# Mutations in a minibinder against an Imm1 family immunity protein

The target was an Imm1 family immunity protein from Streptomyces. Its site combined strands, neighbouring loops and a helical patch, and the starting binder was a helical protein of 65 residues.

Target sequence: MTTVQVEAFYRAHHLDAPDILTSAEDVDRMLDLLASGEKSETMASLYSKQRENLASGFPDHEFLVGVDRERGVGIVAFSDEVNYFPVGQYRQEGGDVEYCFTGNPREFPAGSEIPIALVRDAVVEFLLTGGKRPECIKWREG

Starting binder sequence: MSKLSDEEVEEIADRLVSIYRELGLSIIQFAALMVELTEEYGSSSKEDQARVYAMARIFLLVGPR

The two are predicted to dock like this:
């Protein structure tokens, strides 16, 4: 009977009412919106409702998800007591890569980008496991 | 129980986000810092913590005003 739910924030109006993801189809819809958005709207912040908040009321985890359809890649980052970034598989040049929440840039370590299909797999796993760090990603601590 | 002003809440949230970004805090460290900064301003109330959290989320998603 317990339904998995993820609160997703990727547009300004989500501060009033987050997008609620309950299925892989919902994940695909969110990812399509990130991929089709303007340069300033390429990233989402995800929180599983299956995890209990800290005593302060703050979430005990955060899952960041970004998509760049033009380059065919994206990013995931998981945080709890430690920050986790993917061990990426692309040749990297220059500095950090950047994805944006509604005009707010967030930088990620060079070499952390992964194929969009793997981003999708990670988000679906995060949803269905009730907010566990996806095992389909090879992680490094940041 | 001392109620923080709106200006104090905004200041704490701004400091919190700045430190979070500069030091690359984890979400657990971020939450702990939020409590610590709120206490520095004279409050340990859950109400004020919730106000700071809400403002910090706004700053993380859309930036400071």
């Amino acid at each position: 009977m317990t339904t998995v739910q993820v609160e997703a924030f990727y547009r300004a109006h989500h501060l009033d009412a987050p997008d609620i993801l309950t299925s892989a189809e919902d994940v695909d819809r969110m990812l399509d919106l990130l991929a089709s958005g303007e340069k300033s709207e390429t990233m989402a912040s995800l929180y599983s409702k299956q995890r209990e908040n800290l005593a302060s009321g703050f979430p005990d985890h955060e899952f960041l998800v970004g998509v760049d359809r033009e380059r065919g890649v994206g990013i995931v980052a998981f945080s709890d007591e430690v920050n986790y970034f993917p061990v990426g598989q692309y040749r990297q040049e220059g500095g950090d890569v950047e994805y944006c929440f509604t005009g707010n840039p967030r930088e990620f370590p060079a070499g952390s980008e992964i194929p969009i299909a793997l981003v999708r797999d990670a988000v679906v796993e995060f949803l269905l496991t009730g907010g566990k760090r996806p095992e389909c990603i090879k992680w490094r601590e940041g | 129980m001392s109620k923080l002003s709106d200006e104090e809440v905004e200041e704490i949230a701004d400091r919190l986000v700045s430190i979070y970004r500069e030091l690359g805090l984890s979400i657990i460290q971020f939450a702990a810092l939020m409590v610590e900064l709120t206490e520095e301003y004279g409050s340990s109330s859950k109400e004020d913590q919730a106000r700071v959290y809400a403002m910090a989320r706004i700053f993380l998603l859309v930036g400071p005003r």

All complexes were computer models, so the contacts and binding outcomes were predicted rather than measured. Each variant was built from and compared with the baseline, the best design up to that point.

## 1. L61I and V62I

In binder helix 3, Leu61 touched target Phe9, Leu15 and Phe101, and Val62 touched target Ala12 and Leu15. Predicted binding was essentially unchanged. The isoleucines lost the Phe101 and Ala12 contacts but kept Leu15, suggesting some tolerance for different hydrophobic shapes.

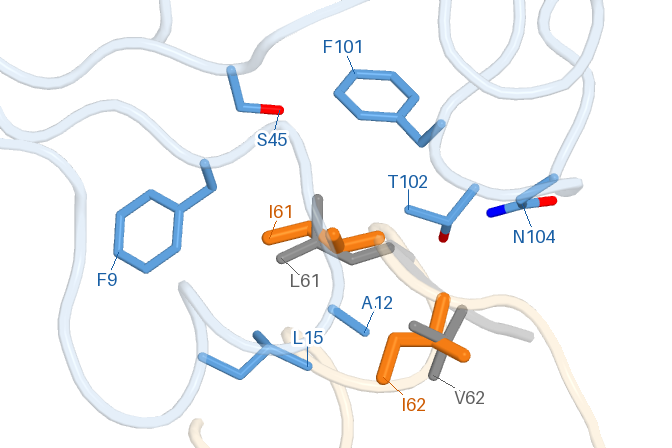
L61I and V62I near target Phe9, Leu15 and Phe101, with old side chains gray, new ones orange and target residues blue. Dashes in these pictures mark polar contacts in a single prediction; the text counts only contacts that most of the models share.

## 2. I28V, R57M and L61M

Ile28 in binder helix 2 contacted target Leu54, Asp60, Asp80 and Glu81, while binder Arg57 and Leu61 shared target Phe9. The variant was predicted to bind about as tightly as the baseline. Val28 lost target Leu54 and Asp60, Met57 shifted to target Leu15, and Met61 added target Tyr10, so gains may have offset losses.

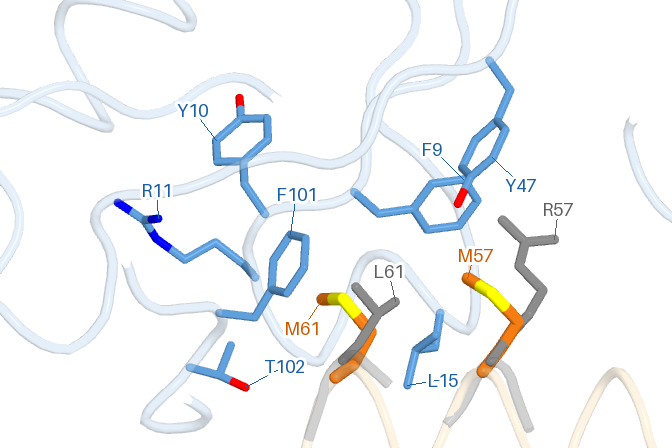
L61M and R57M near target Phe9, Tyr10 and Leu15.

## 3. Y53W

Tyr53 in binder helix 3 rested on target loop residues Phe58 and Pro59. Modelled affinity stayed about level. Tryptophan kept both contacts and reached target Tyr47, but the extra packing brought no evident benefit.

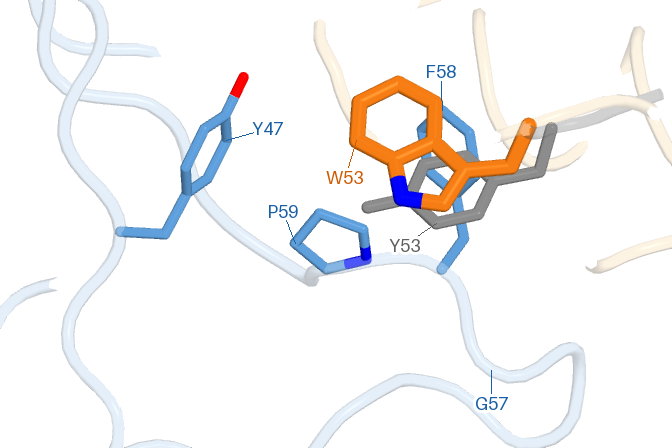
Y53W beside target Tyr47, Phe58 and Pro59.

## 4. Y20W, S26L and L60K

Tyr20 in binder helix 1 hydrogen-bonded to target Glu62 and Arg106, and binder loop residue Ser26 to the backbone of target Asp80 and Glu81. Binder Leu60 grazed target Phe101 and Asn104. The variant was predicted to bind far more weakly and could not be placed reliably. Removing two hydrogen-bonding hydroxyls was a plausible cause, though no mutation was isolated.

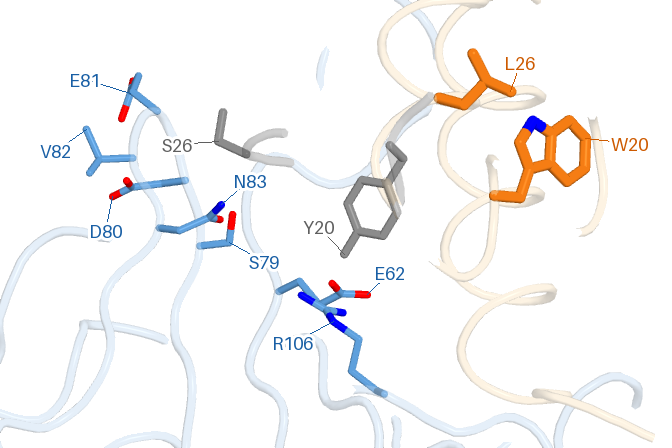
S26L and Y20W overlaid on the baseline pose, near target Glu62, Glu81 and Arg106.

## 5. R57V, F59M and G63H

Binder Arg57 lay against target Phe9, while binder Phe59 and Gly63 only brushed target Asn104. Weaker binding was predicted. No dependable binding geometry emerged, so contacts could not explain the decline.

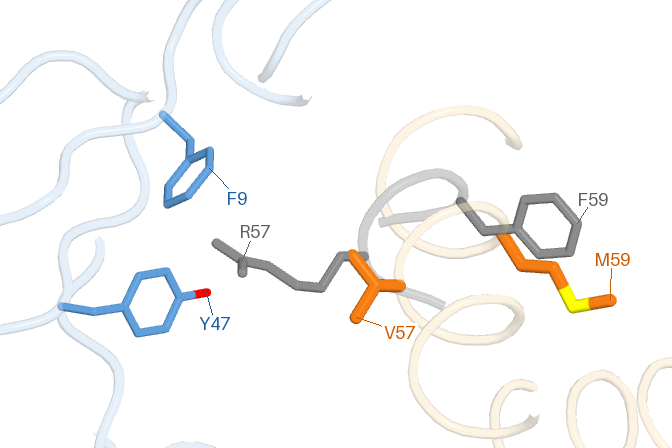
R57V and F59M with target Phe9 and Tyr47.

## 6. I58V and L61F

Binder Ile58 and Leu61 both touched target Leu15, with Leu61 also meeting target Phe9 and Phe101. The prediction showed no clear change in binding. Val58 kept its contact and Phe61 added target Tyr10, suggesting room for a ring, although binder Val62 lost target Ala12 and Asn104.

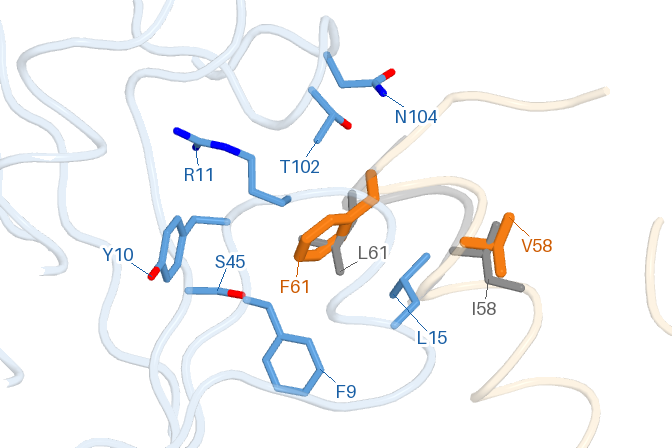
L61F and I58V near target Phe9, Tyr10 and Leu15.

## 7. I27F

Ile27, at the start of binder helix 2, packed against target His61, Glu62, Ser79 and Asp80. The variant was predicted to bind more tightly and became the baseline. Phe27 preserved the backbone hydrogen bonds to target Ser79 and Asp80 and reached target Tyr47, Phe58 and Pro59. Its larger ring probably filled an aromatic-lined space that isoleucine had left partly empty.

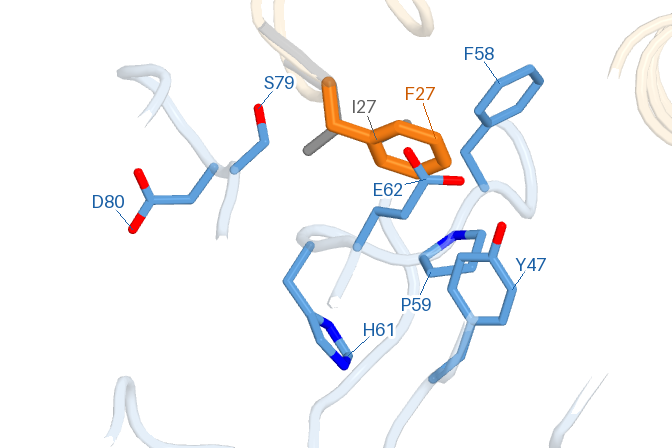
I27F among target Tyr47, Phe58, Pro59 and His61.

## 8. R57F and L61D

Binder Arg57 touched target Phe9. Binder Leu61 met target Leu15 and Phe101, and its backbone bonded to target Thr102. This pair was predicted to bind far more weakly. Phe57 added target Leu15 and Tyr47, but Asp61 lost the Thr102 bond and binder Leu60 lost one to target Asn104. Placing a carboxylate in a hydrophobic patch was the likely cost.

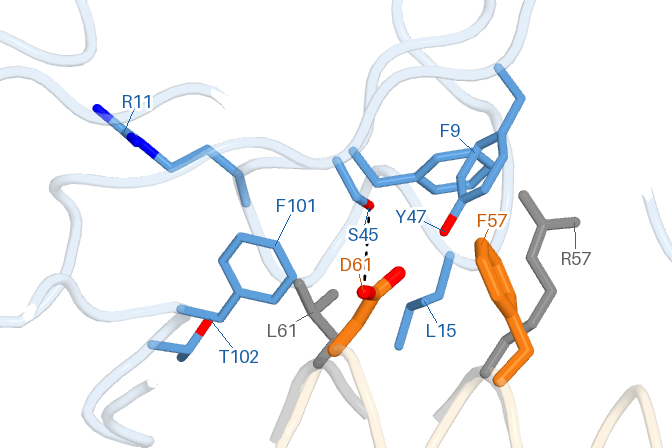
L61D and R57F near target Phe9, Leu15, Tyr47 and Phe101.

## 9. L61M

Binder Leu61 still lay against target Leu15 and Phe101. With methionine, predicted affinity was about the same. The residue added target Phe9 and Tyr10 and a backbone bond to target Asn104, suggesting that leucine already supplied the packing that mattered.

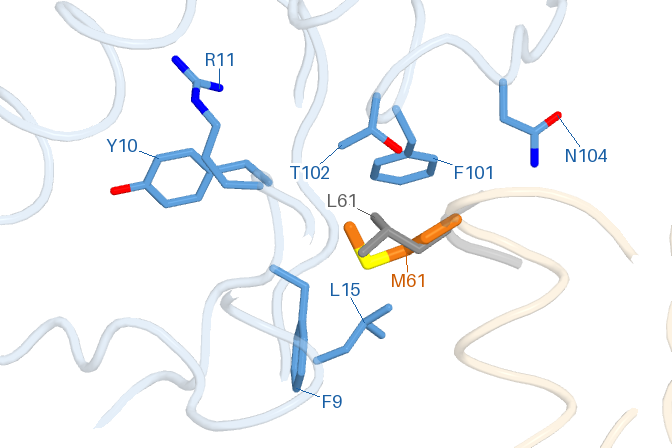
L61M among target Phe9, Tyr10, Leu15 and Phe101.

## 10. R21Y and A31I

Arg21 in binder helix 1 sat near the like-charged target Arg106, and Ala31 in helix 2 touched target Phe58. The variant was predicted to bind far more tightly, and both mutations were carried forward. Tyr21 lay against Arg106 and hydrogen-bonded to target Asn104, while Ile31 spanned target Leu54 and Phe58. Relief of charge repulsion and fuller hydrophobic packing may both have contributed, but their effects were not separated.

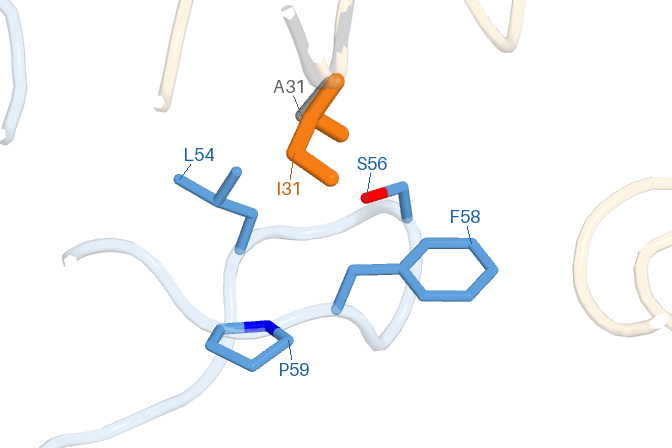
A31I beside target Leu54 and Phe58.

## 11. Y20D, I28H and R57F

Binder Tyr20 bridged target Glu62 and Arg106, Ile28 lay between the target's Asp60 and Asp80 loops, and Arg57 touched target Phe9. Binding was predicted to weaken. His28 gained a bond to the target Asp60 backbone and Phe57 packed more widely, but Asp20 made no lasting contact. Losing the tyrosine bridge may have outweighed those gains.

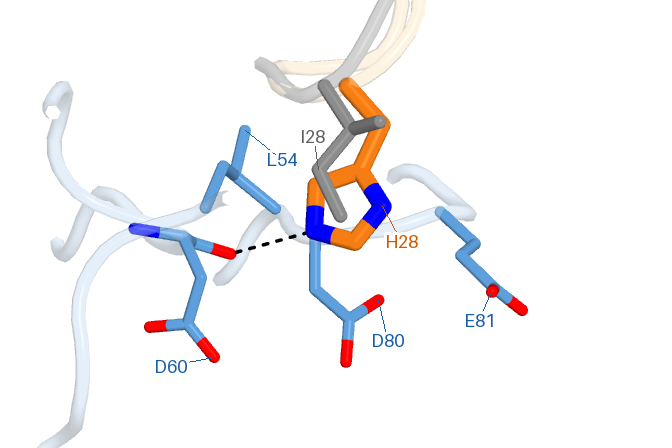
I28H among target Leu54, Asp60, Asp80 and Glu81.

## 12. Q49M and G63L

Gln49 in binder helix 3 contacted target Phe58, and Gly63 in the binder's tail skimmed target Asn104. The variant was predicted to bind more weakly. Met49 retained Phe58 and Leu63 gained a backbone bond to Asn104, leaving the result unexplained by contacts.

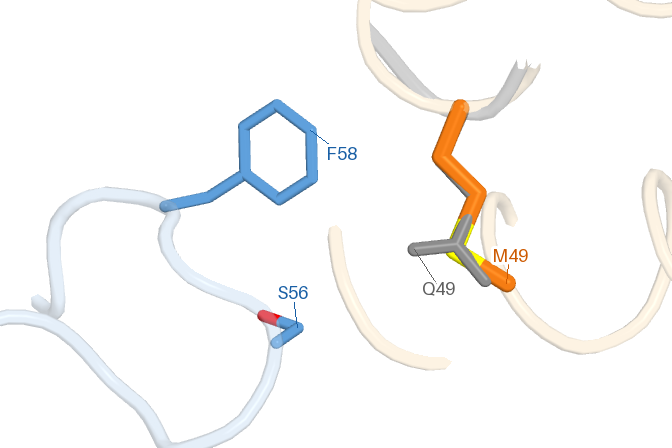
Q49M beside target Ser56 and Phe58.

## 13. Y20R

Binder Tyr20 hydrogen-bonded to target Glu62 and Arg106 and also packed against the latter. This single mutation weakened predicted binding. Arg20 formed a salt bridge with Glu62 but lost Arg106, and binder Leu25 lost its backbone bond to target Asn83. Neutral tyrosine apparently suited the oppositely charged pair better than a cation that complemented only one member.

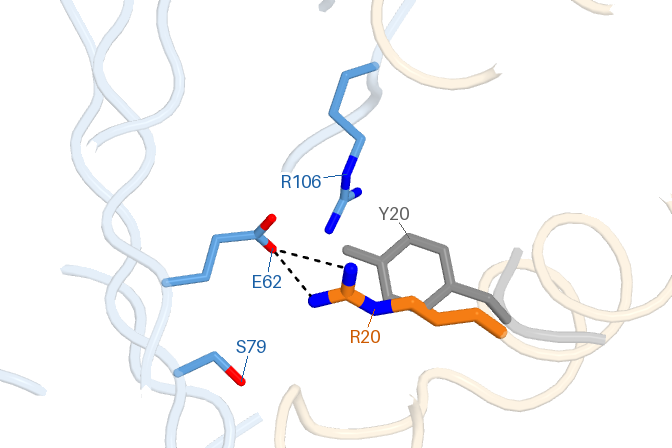
Y20R near target Glu62, Ser79 and Arg106.

## 14. Y20R, S26D and I28L

Binder Tyr20 engaged target Glu62 and Arg106, while binder Ser26 and Ile28 held the target loop at Asp80 and Glu81. Far weaker binding was predicted. Arg20 again paired only with Glu62, Leu28 kept the isoleucine's contacts, and Asp26 lost the serine's hydrogen bonds. The drop exceeded that for Y20R alone, plausibly because Asp26 also brought negative charge to an acidic loop.

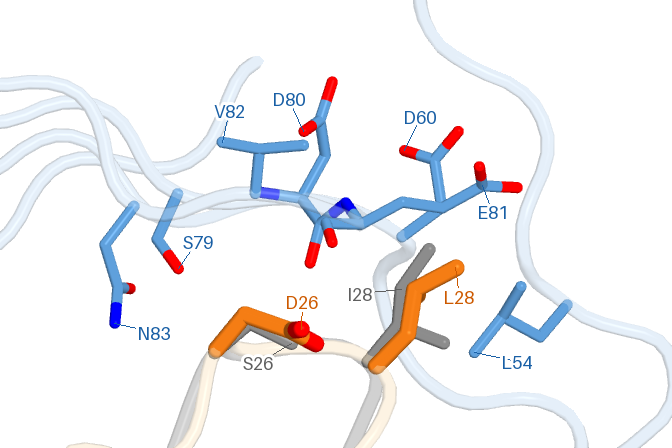
I28L and S26D near target Asp60, Asp80 and Glu81.

## 15. I31W, A50K and L60Q

Binder Ile31 covered target Leu54 and Phe58, Ala50 lightly touched that same Phe58, and the Leu60 backbone bonded to target Asn104. The variant was predicted to bind far more weakly, and its placement was uncertain. Tryptophan may have been too bulky for the loop, but either polar substitution could also have been responsible.

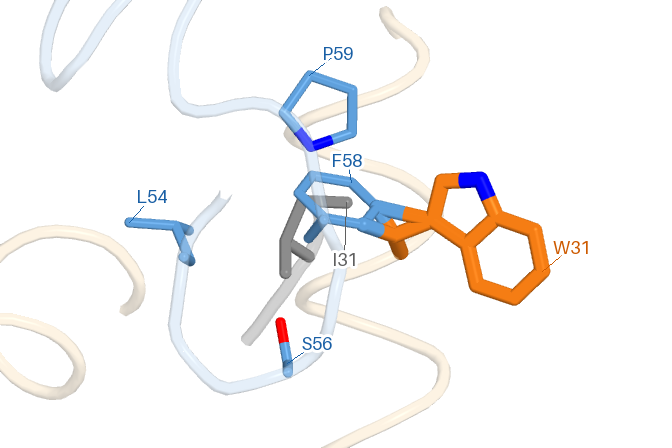
I31W with target Leu54, Phe58 and Pro59.

## 16. K46N

Lys46 in binder helix 3 made only glancing contact with target Ala55 and Ser56. Predicted binding remained comparable. Asn46 hydrogen-bonded to the Ser56 backbone, a peripheral interaction that perhaps gained little over bonding to water.

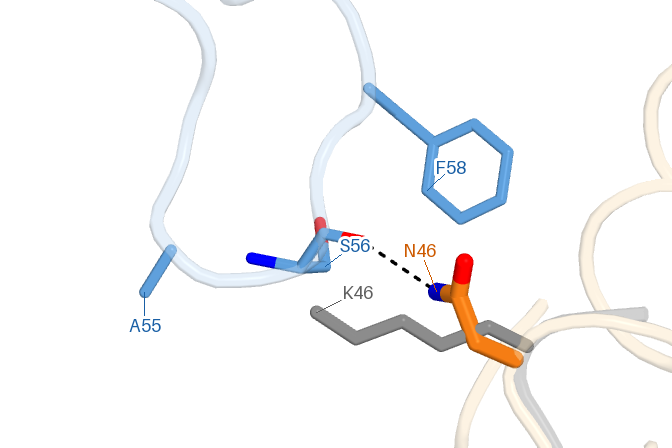
K46N beside target Ala55 and Ser56.

## 17. I28V, I58V and V62L

Binder Ile28 touched target Leu54, Asp60, Asp80 and Glu81, Ile58 touched target Leu15, and Val62 touched target Ala12. Tighter binding was predicted, and all three mutations entered the baseline. Both new valines kept the existing contacts, while Leu62 reached Leu15 as well as Ala12. That reach may have helped, since I28V and I58V had appeared in neutral variants, but V62L was never tested alone.

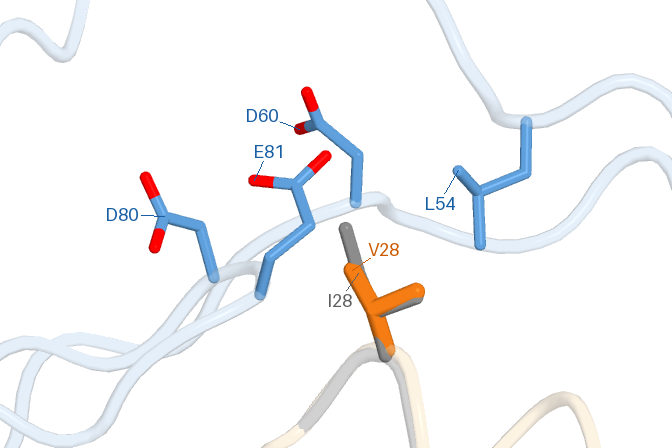
I28V among target Leu54, Asp60, Asp80 and Glu81.

## 18. F27N, I31L and G63T

Binder Phe27 occupied the space by target Tyr47 and Pro59, Ile31 met target Leu54 and Phe58, and Gly63 grazed target Asn104. The variant was predicted to bind far more weakly. Asn27 bonded to the Pro59 backbone but gave up packing against target Tyr47, Pro59 and Glu62, and Leu31 lost Leu54. The reduced packing probably outweighed the new hydrogen bonds, including one from the Thr63 backbone to Asn104.

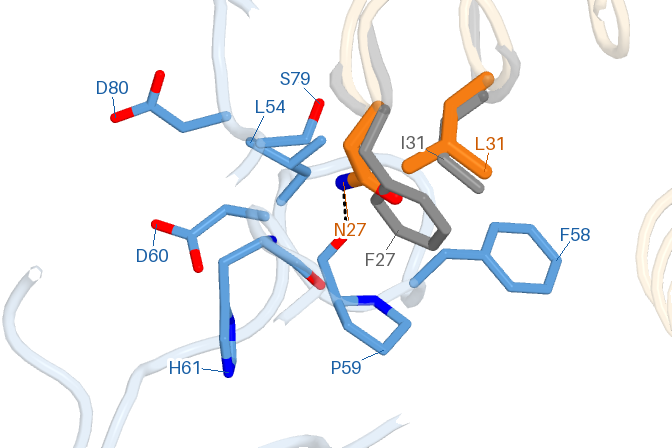
F27N and I31L near target Leu54, Phe58, Pro59 and His61.

## Final design and target preferences

Variant 17 was the best design and was predicted to bind far more tightly than the start. It carried R21Y, I27F, I28V, A31I, I58V and V62L.

Final binder sequence: MSKLSDEEVEEIADRLVSIYYELGLSFVQFIALMVELTEEYGSSSKEDQARVYAMARVFLLLGPR

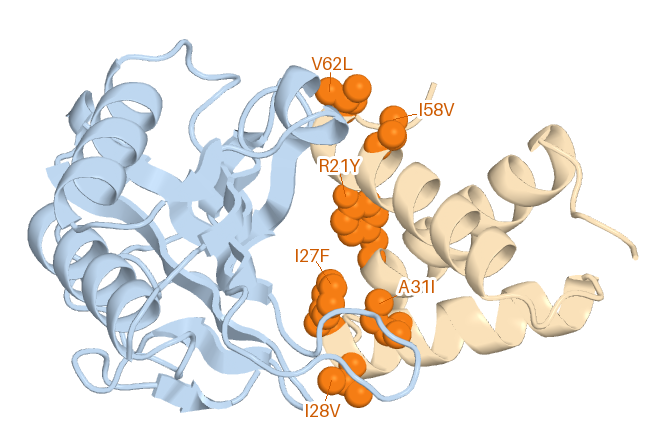
The final complex, with the target pale blue, the binder pale orange and side chains that differ from the start as orange spheres.

The predictions favored a binder whose residues 24 to 28 hydrogen-bonded along target Ser79 to Asn83, with serine at 26, phenylalanine at 27 and an aliphatic residue at 28. They favored tyrosines at binder positions 20 and 21 around target Arg106, and isoleucine at 31 against target Leu54 and Phe58, although the gains at 21 and 31 were seen only together. Binder positions 58, 61 and 62 accepted several hydrophobic side chains around target Leu15.

The predictions argued against charge at binder position 20 and, less directly, against arginine at 21, aspartate at 26 or 61, a small polar residue at 27 and tryptophan at 31. Additional contacts often brought no predicted gain, particularly when they came at the expense of existing hydrogen bonds or hydrophobic packing.